Shaping a nanobody against ribosomal protein uL13

The target is uL13, a protein of the large ribosomal subunit, here from the Parcubacteria group. The site is a mostly helical surface that mixes hydrophobic and charged side chains. The binder is a nanobody of 114 residues.

Target sequence: MIKIDANNLILGRVATEIATYLLGKHRASYVPYKITGEIVEVNNSEKIVVTGKKMLQKNYYHHTGYPGHLKTIKMKELSKADLLRQAVWNMLPKNKLRVERFKLLKLV

Starting nanobody: QVQLQESGGGLVQAGGSLRLSCAASGSLSSLYLMGWYRQAPGKQREFVAISLDFGPDYAGSVKGRFTISRDNAKNTVYLQMNSLEPEDTAVYYCNVYDNRNEYWGQGTQVTVSA

Computed backbone of the complex, before any changes:
Amino acid sequence: MIKIDANNLILGRVATEIATYLLGKHRASYVPYKITGEIVEVNNSEKIVVTGKKMLQKNYYHHTGYPGHLKTIKMKELSKADLLRQAVWNMLPKNKLRVERFKLLKLV
Amino acid sequence: QVQLQESGGGLVQAGGSLRLSCAASGSLSSLYLMGWYRQAPGKQREFVAISLDFGPDYAGSVKGRFTISRDNAKNTVYLQMNSLEPEDTAVYYCNVYDNRNEYWGQGTQVTVSA
Repeated sequence: MIKIDANNLILGRVATEIATYLLGKHRASYVPYKITGEIVEVNNSEKIVVTGKKMLQKNYYHHTGYPGHLKTIKMKELSKADLLRQAVWNMLPKNKLRVERFKLLKLV
Repeated sequence: QVQLQESGGGLVQAGGSLRLSCAASGSLSSLYLMGWYRQAPGKQREFVAISLDFGPDYAGSVKGRFTISRDNAKNTVYLQMNSLEPEDTAVYYCNVYDNRNEYWGQGTQVTVSA
């Protein structure tokens, strides 16, 4: 198990480090088709530093099922913990192991 | 300490629809992942769909036909299954992940007849 204190850490940097541990790339036994990563426990995720504007500009839209109709629904704004989860999720390879690797992440 | 109650399985003709539901109860302070897996006879359990706070994800074989949704007030996840094919016949399992604890339902049978 790897413990990370996210206090005052930059979102992109800490997400990259977490993703490396979840994949197991820090281990000599790493292979891309197996779960070789470690459990990562992150403290103080609400104290991360968010520097990119992209995550704050994201809008979500829902269709009502009627042709040509777009309804703008204000989605839940993501907390810093959710921003970290999203960043880590986006950095994991899009394969059958993504969900199981993501489950190794614990925000305390 | 999380209990899962699955419902909505059954027998349906090809092209038909079913809606599965799974209600989670108990110590529910931080449910982050809710989703569905399935296991056909003689095959390994496979991922179907997952609901994340920042959007859903699907297995390629069901994308466009299945829709996952959740009601956080009821801690319930749904799987709307449209355009069902005989290859979708399996036991469907609810899966819930509570930060580090993983819970599985007992499964509900879905059978799609030609």

All structures and outcomes here are computed, not measured. Numbering runs sequentially along each chain, without an antibody scheme, and every change is made in the binder.

At the start, the binder's CDR1 loop rests against target Arg85, Phe102 and Lys103. CDR2 covers target Trp89 and its surroundings, CDR3 reaches target Lys103, Lys106 and Leu107, and the framework meets target Val99 and Glu100.

The first trial is N101G, at a CDR3 asparagine with no stable target contact. Were the binder to take it on, predicted binding would stay about the same. Glycine makes no stable contact either, so this side chain probably contributes little. Asn101 stays.

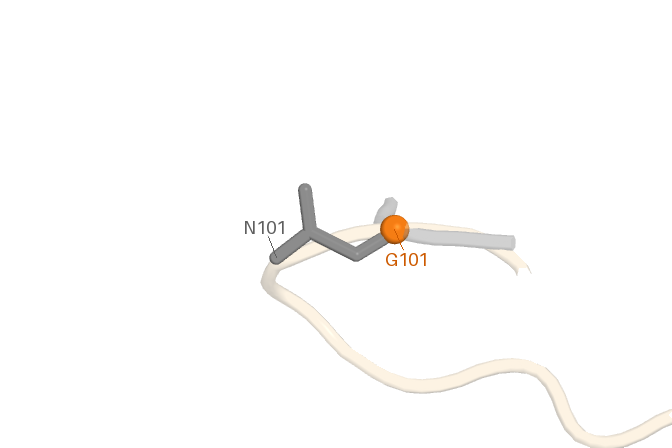
N101G, with the old side chain gray and the new one orange; target residues, blue in close-ups, are too distant to be drawn here. Each close-up shows one of several predicted models, with close polar atoms joined by dashes; the text goes by what most predictions agree on, which may be fewer bonds.

F54A removes a CDR2 ring that lies against target Arg85, Gln86 and Trp89. Compared with the starting design, the prediction is far worse. The variant cannot be placed confidently on the target, but losing a broad packing surface is a plausible cause.

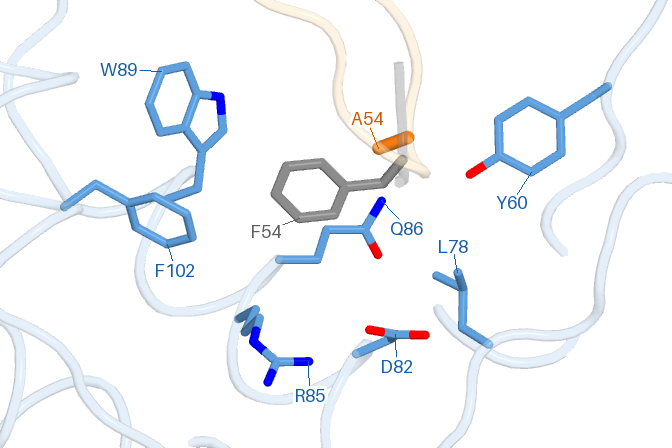
F54A laid onto the earlier design's pose, near target Arg85, Gln86 and Trp89.

D53Q replaces a CDR2 aspartate close to another negative charge, target Asp82. The substitution is about neutral for predicted affinity and is not kept. Glutamine rests against that aspartate, which suggests that relieving repulsion is not enough by itself.

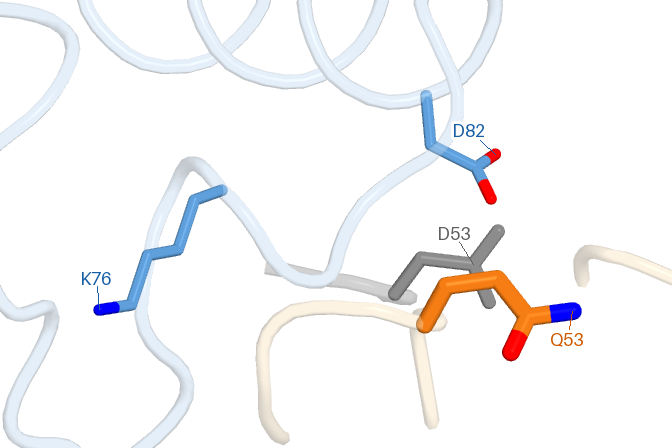
D53Q with target Lys76 and Asp82.

L33Y enlarges a CDR1 leucine that touches target Phe102 and Lys103. Swapped into the best design so far, it leaves modelled binding much the same. The pose shifts, the tyrosine meets target Arg85 and Phe102, and binder Tyr97 loses its hold on target Lys103. Gains and losses may cancel, and Leu33 stays.

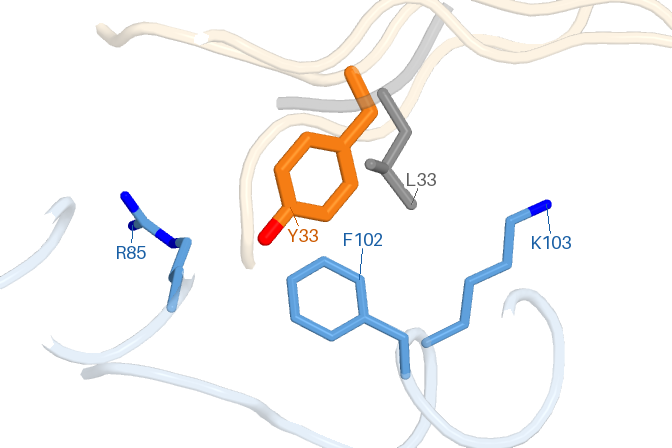
L33Y with target Arg85, Phe102 and Lys103.

F54L puts a branched aliphatic group in place of the ring against target Arg85, Gln86 and Trp89. The variant is expected to bind less tightly than the best design so far. Leucine touches target Ile73, Leu78 and Gln86 in a shifted pose. Binder Asp53 gains a salt bridge to target Arg85 and binder Leu31 finds new packing, while binder Tyr32, Leu33 and Asn99 lose contacts. Hydrophobicity alone apparently cannot replace the ring's fit.

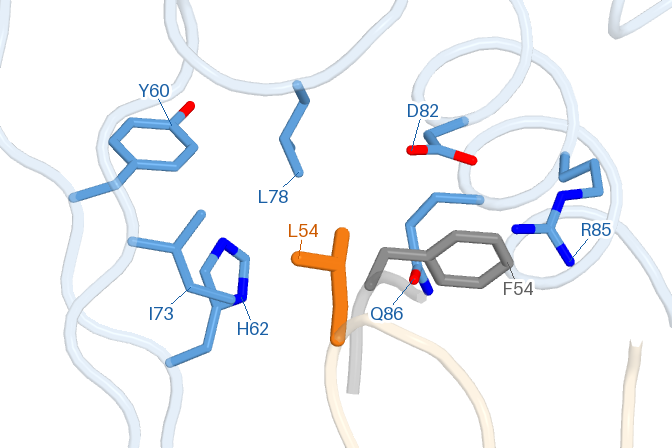
F54L among target residues including Ile73, Leu78 and Gln86.

D57G removes a CDR2 side chain that leans on target Trp89. Were the binder to adopt it, the predicted result would be weaker binding. No reliable pose emerges. Lost packing or the extra backbone freedom of glycine could be responsible.

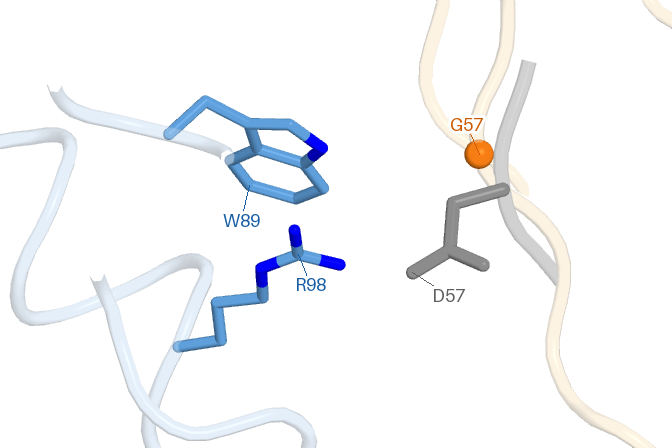
D57G with target Trp89 and Arg98.

F54Y adds a hydroxyl to the ring that contacts target Arg85, Gln86 and Trp89. Against the best design so far, the computed outcome is worse. The variant's placement is uncertain, so we can only suppose that the site accommodates a longer, polar tip poorly.

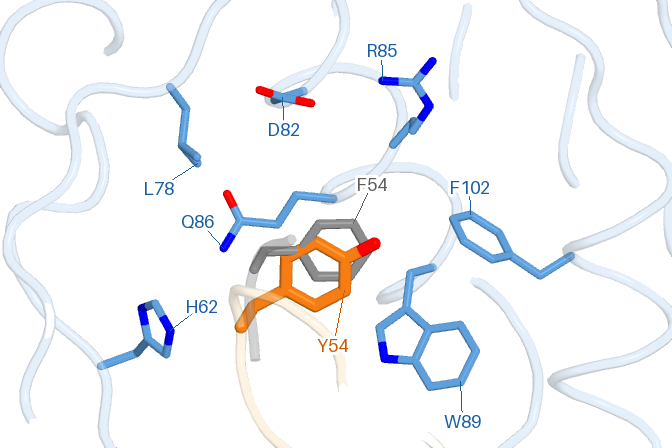
F54Y with nearby target residues including Arg85, Gln86 and Trp89.

D53N turns the aspartate near target Asp82 into an amide of similar size. The substitution enhances predicted affinity and is carried forward. Asn53 both touches target Asp82 and hydrogen bonds to it. Since glutamine also removed the charge without helping, the gain probably depends on the shorter amide placing its hydrogen bond donor well.

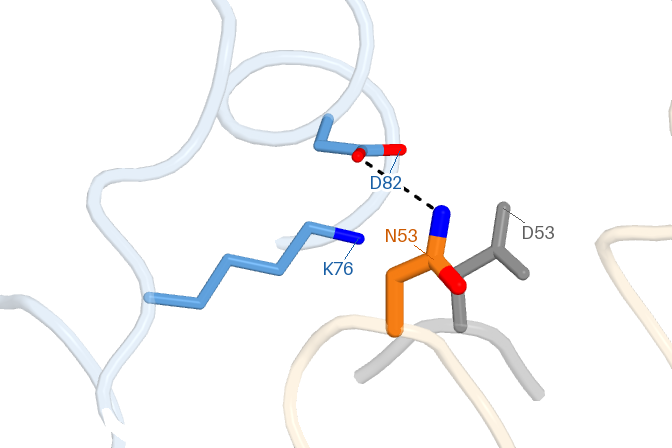
D53N with target Lys76 and Asp82.

F54T puts a small polar residue where the ring now touches target Tyr60, Arg85, Gln86 and Trp89. Swapped into the best design so far, it severely impairs modelled binding. Threonine contacts only target Gln86, and binder Tyr37 loses a hydrogen bond to target Lys103. A new hydrogen bond to target Gln86 seems a poor exchange for the ring's packing.

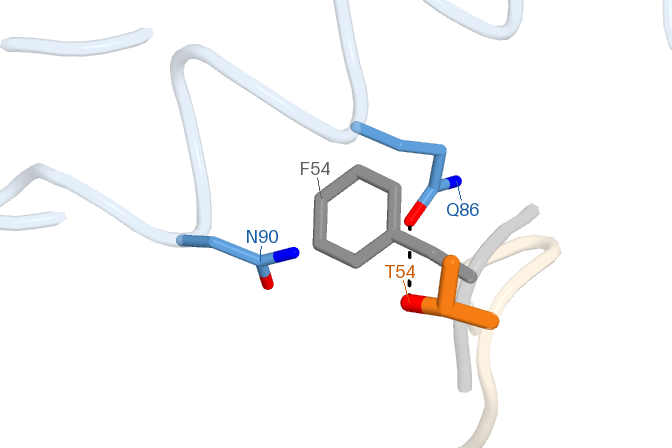
F54T with target Gln86 and Asn90, the old binder laid onto the new pose.

S30R brings a positive charge to a CDR1 position with no lasting target contact. The variant is expected to bind about as well as the best design so far. Arginine forms a salt bridge with target Asp82 but also approaches target Arg85, so repulsion may offset attraction. Ser30 stays.

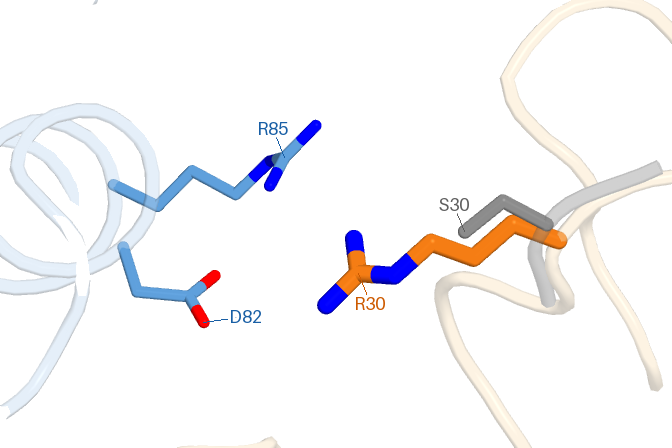
S30R with target Asp82 and Arg85.

N95E replaces a CDR3 asparagine that hydrogen bonds to target Lys103. Were the binder to take it on, predicted binding would be essentially unchanged. Glutamate makes a salt bridge to that lysine, and the pose shifts. Binder Ile50 and Asp57 gain contacts with target Trp89, but binder Tyr37 loses its hydrogen bonds to the target and binder Leu52 leaves target Phe102. The trade appears even, and Asn95 stays.

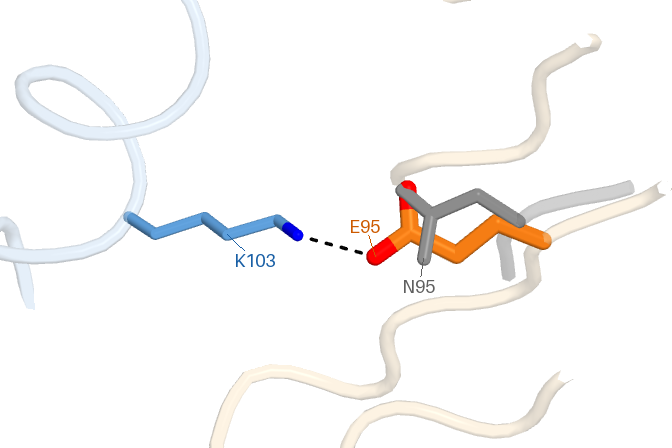
N95E with target Lys103.

F54V places a short hydrophobic side chain where the ring meets target Tyr60, Arg85, Gln86 and Trp89. Relative to the best design so far, the prediction is far worse. There is no dependable pose to inspect, but valine, like alanine and threonine, is probably too small to span this patch.

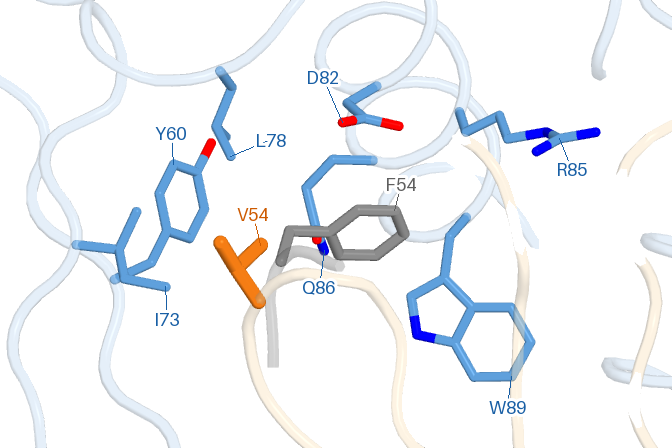
F54V among target residues including Tyr60, Arg85, Gln86 and Trp89.

P56I replaces a CDR2 proline that has no stable contact with the target. The substitution raises computed affinity and joins D53N. Isoleucine has no stable contact either. Binder Glu102 is no longer near the like charge of target Glu100, but binder Leu52 and Asn99 lose contacts, so the contacts do not clearly explain the gain. Releasing proline's backbone constraint is one possibility.

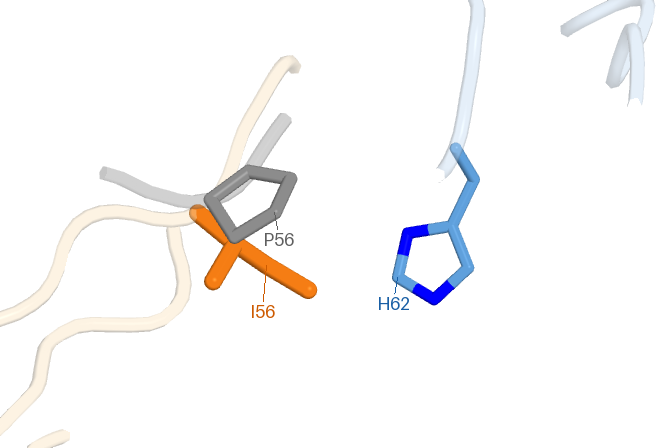
P56I with target His62.

Y97L replaces a CDR3 tyrosine that lies against target Lys103 and hydrogen bonds to its backbone and to target Lys106. Swapped into the best design so far, the change boosts predicted binding and is kept. Leucine retains the packing without the hydrogen bonds, and binder Leu52 regains target Phe102. A smaller nonpolar group may suit the lysine's hydrocarbon stem and let the interface settle.

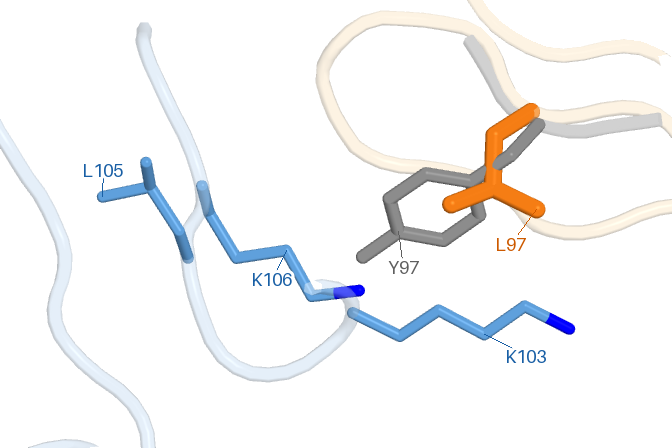
Y97L with target Lys103, Leu105 and Lys106.

N53D restores aspartate where asparagine touches and hydrogen bonds to target Asp82. The variant is expected to bind more weakly than the best design so far. Those contacts give way to neighbouring negative charges, which supports the earlier reading of this position. Asn53 stays.

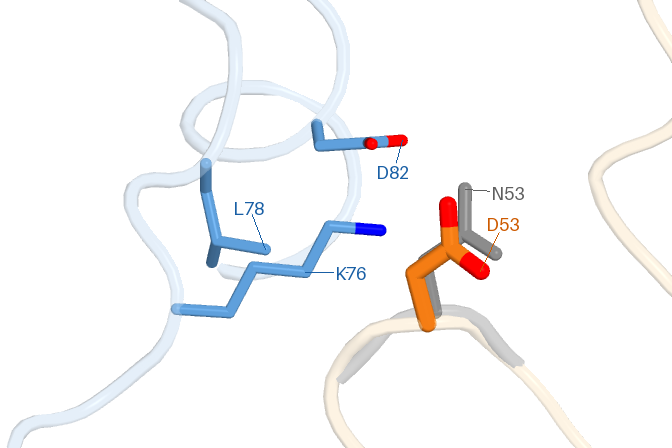
N53D with target Lys76, Leu78 and Asp82.

Y32K replaces a CDR1 ring resting on target Arg85 and Phe102. Were the binder to adopt it, the result would be a large loss of predicted binding. The variant has no trustworthy pose. Lysine plausibly gives up aromatic packing while bringing a positive charge near target Arg85.

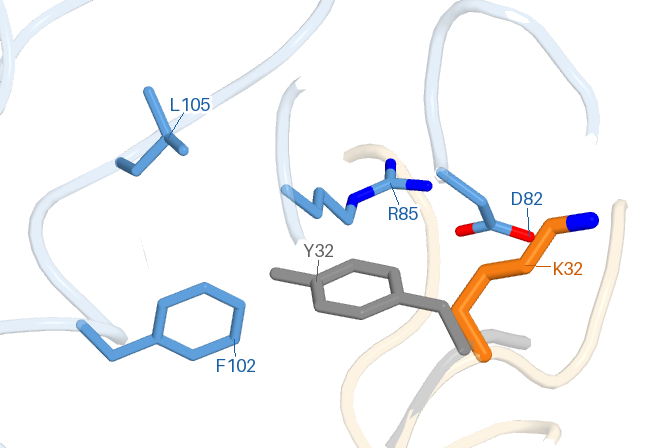
Y32K laid onto the earlier design's pose, with target Asp82, Arg85, Phe102 and Leu105.

The best design overall is D53N+P56I+Y97L. It is predicted to bind far better than the start, with moderate confidence in its modelled interface.

Final nanobody: QVQLQESGGGLVQAGGSLRLSCAASGSLSSLYLMGWYRQAPGKQREFVAISLNFGIDYAGSVKGRFTISRDNAKNTVYLQMNSLEPEDTAVYYCNVLDNRNEYWGQGTQVTVSA

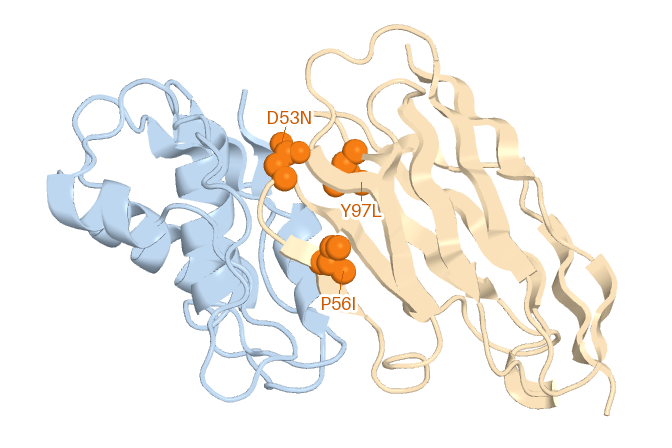
The final complex, with the target pale blue, the binder pale orange and the side chains that differ from the start as orange spheres.

Against this target, the predictions favor aromatic packing around target Arg85. Binder Phe54 covers target Leu78, Arg85, Gln86 and Trp89 and outperforms every replacement tried, especially the small ones. Binder Tyr32 supplies another ring against target Arg85 and Phe102. Nearby, they favor a short neutral amide at binder position 53, facing target Asp82, and keeping binder Asp57, which touches target Trp89 and, in the final model, forms a salt bridge with target Arg98. They also prefer leucine at binder position 97, against target Lys103, and isoleucine over proline at 56, for less clear reasons.

The predictions argue against a negative charge at binder position 53, lysine at 32 and glycine at 57. They show no clear benefit from the salt bridges added at 30 or 95, so weigh each new interaction against nearby charges and the contacts it displaces.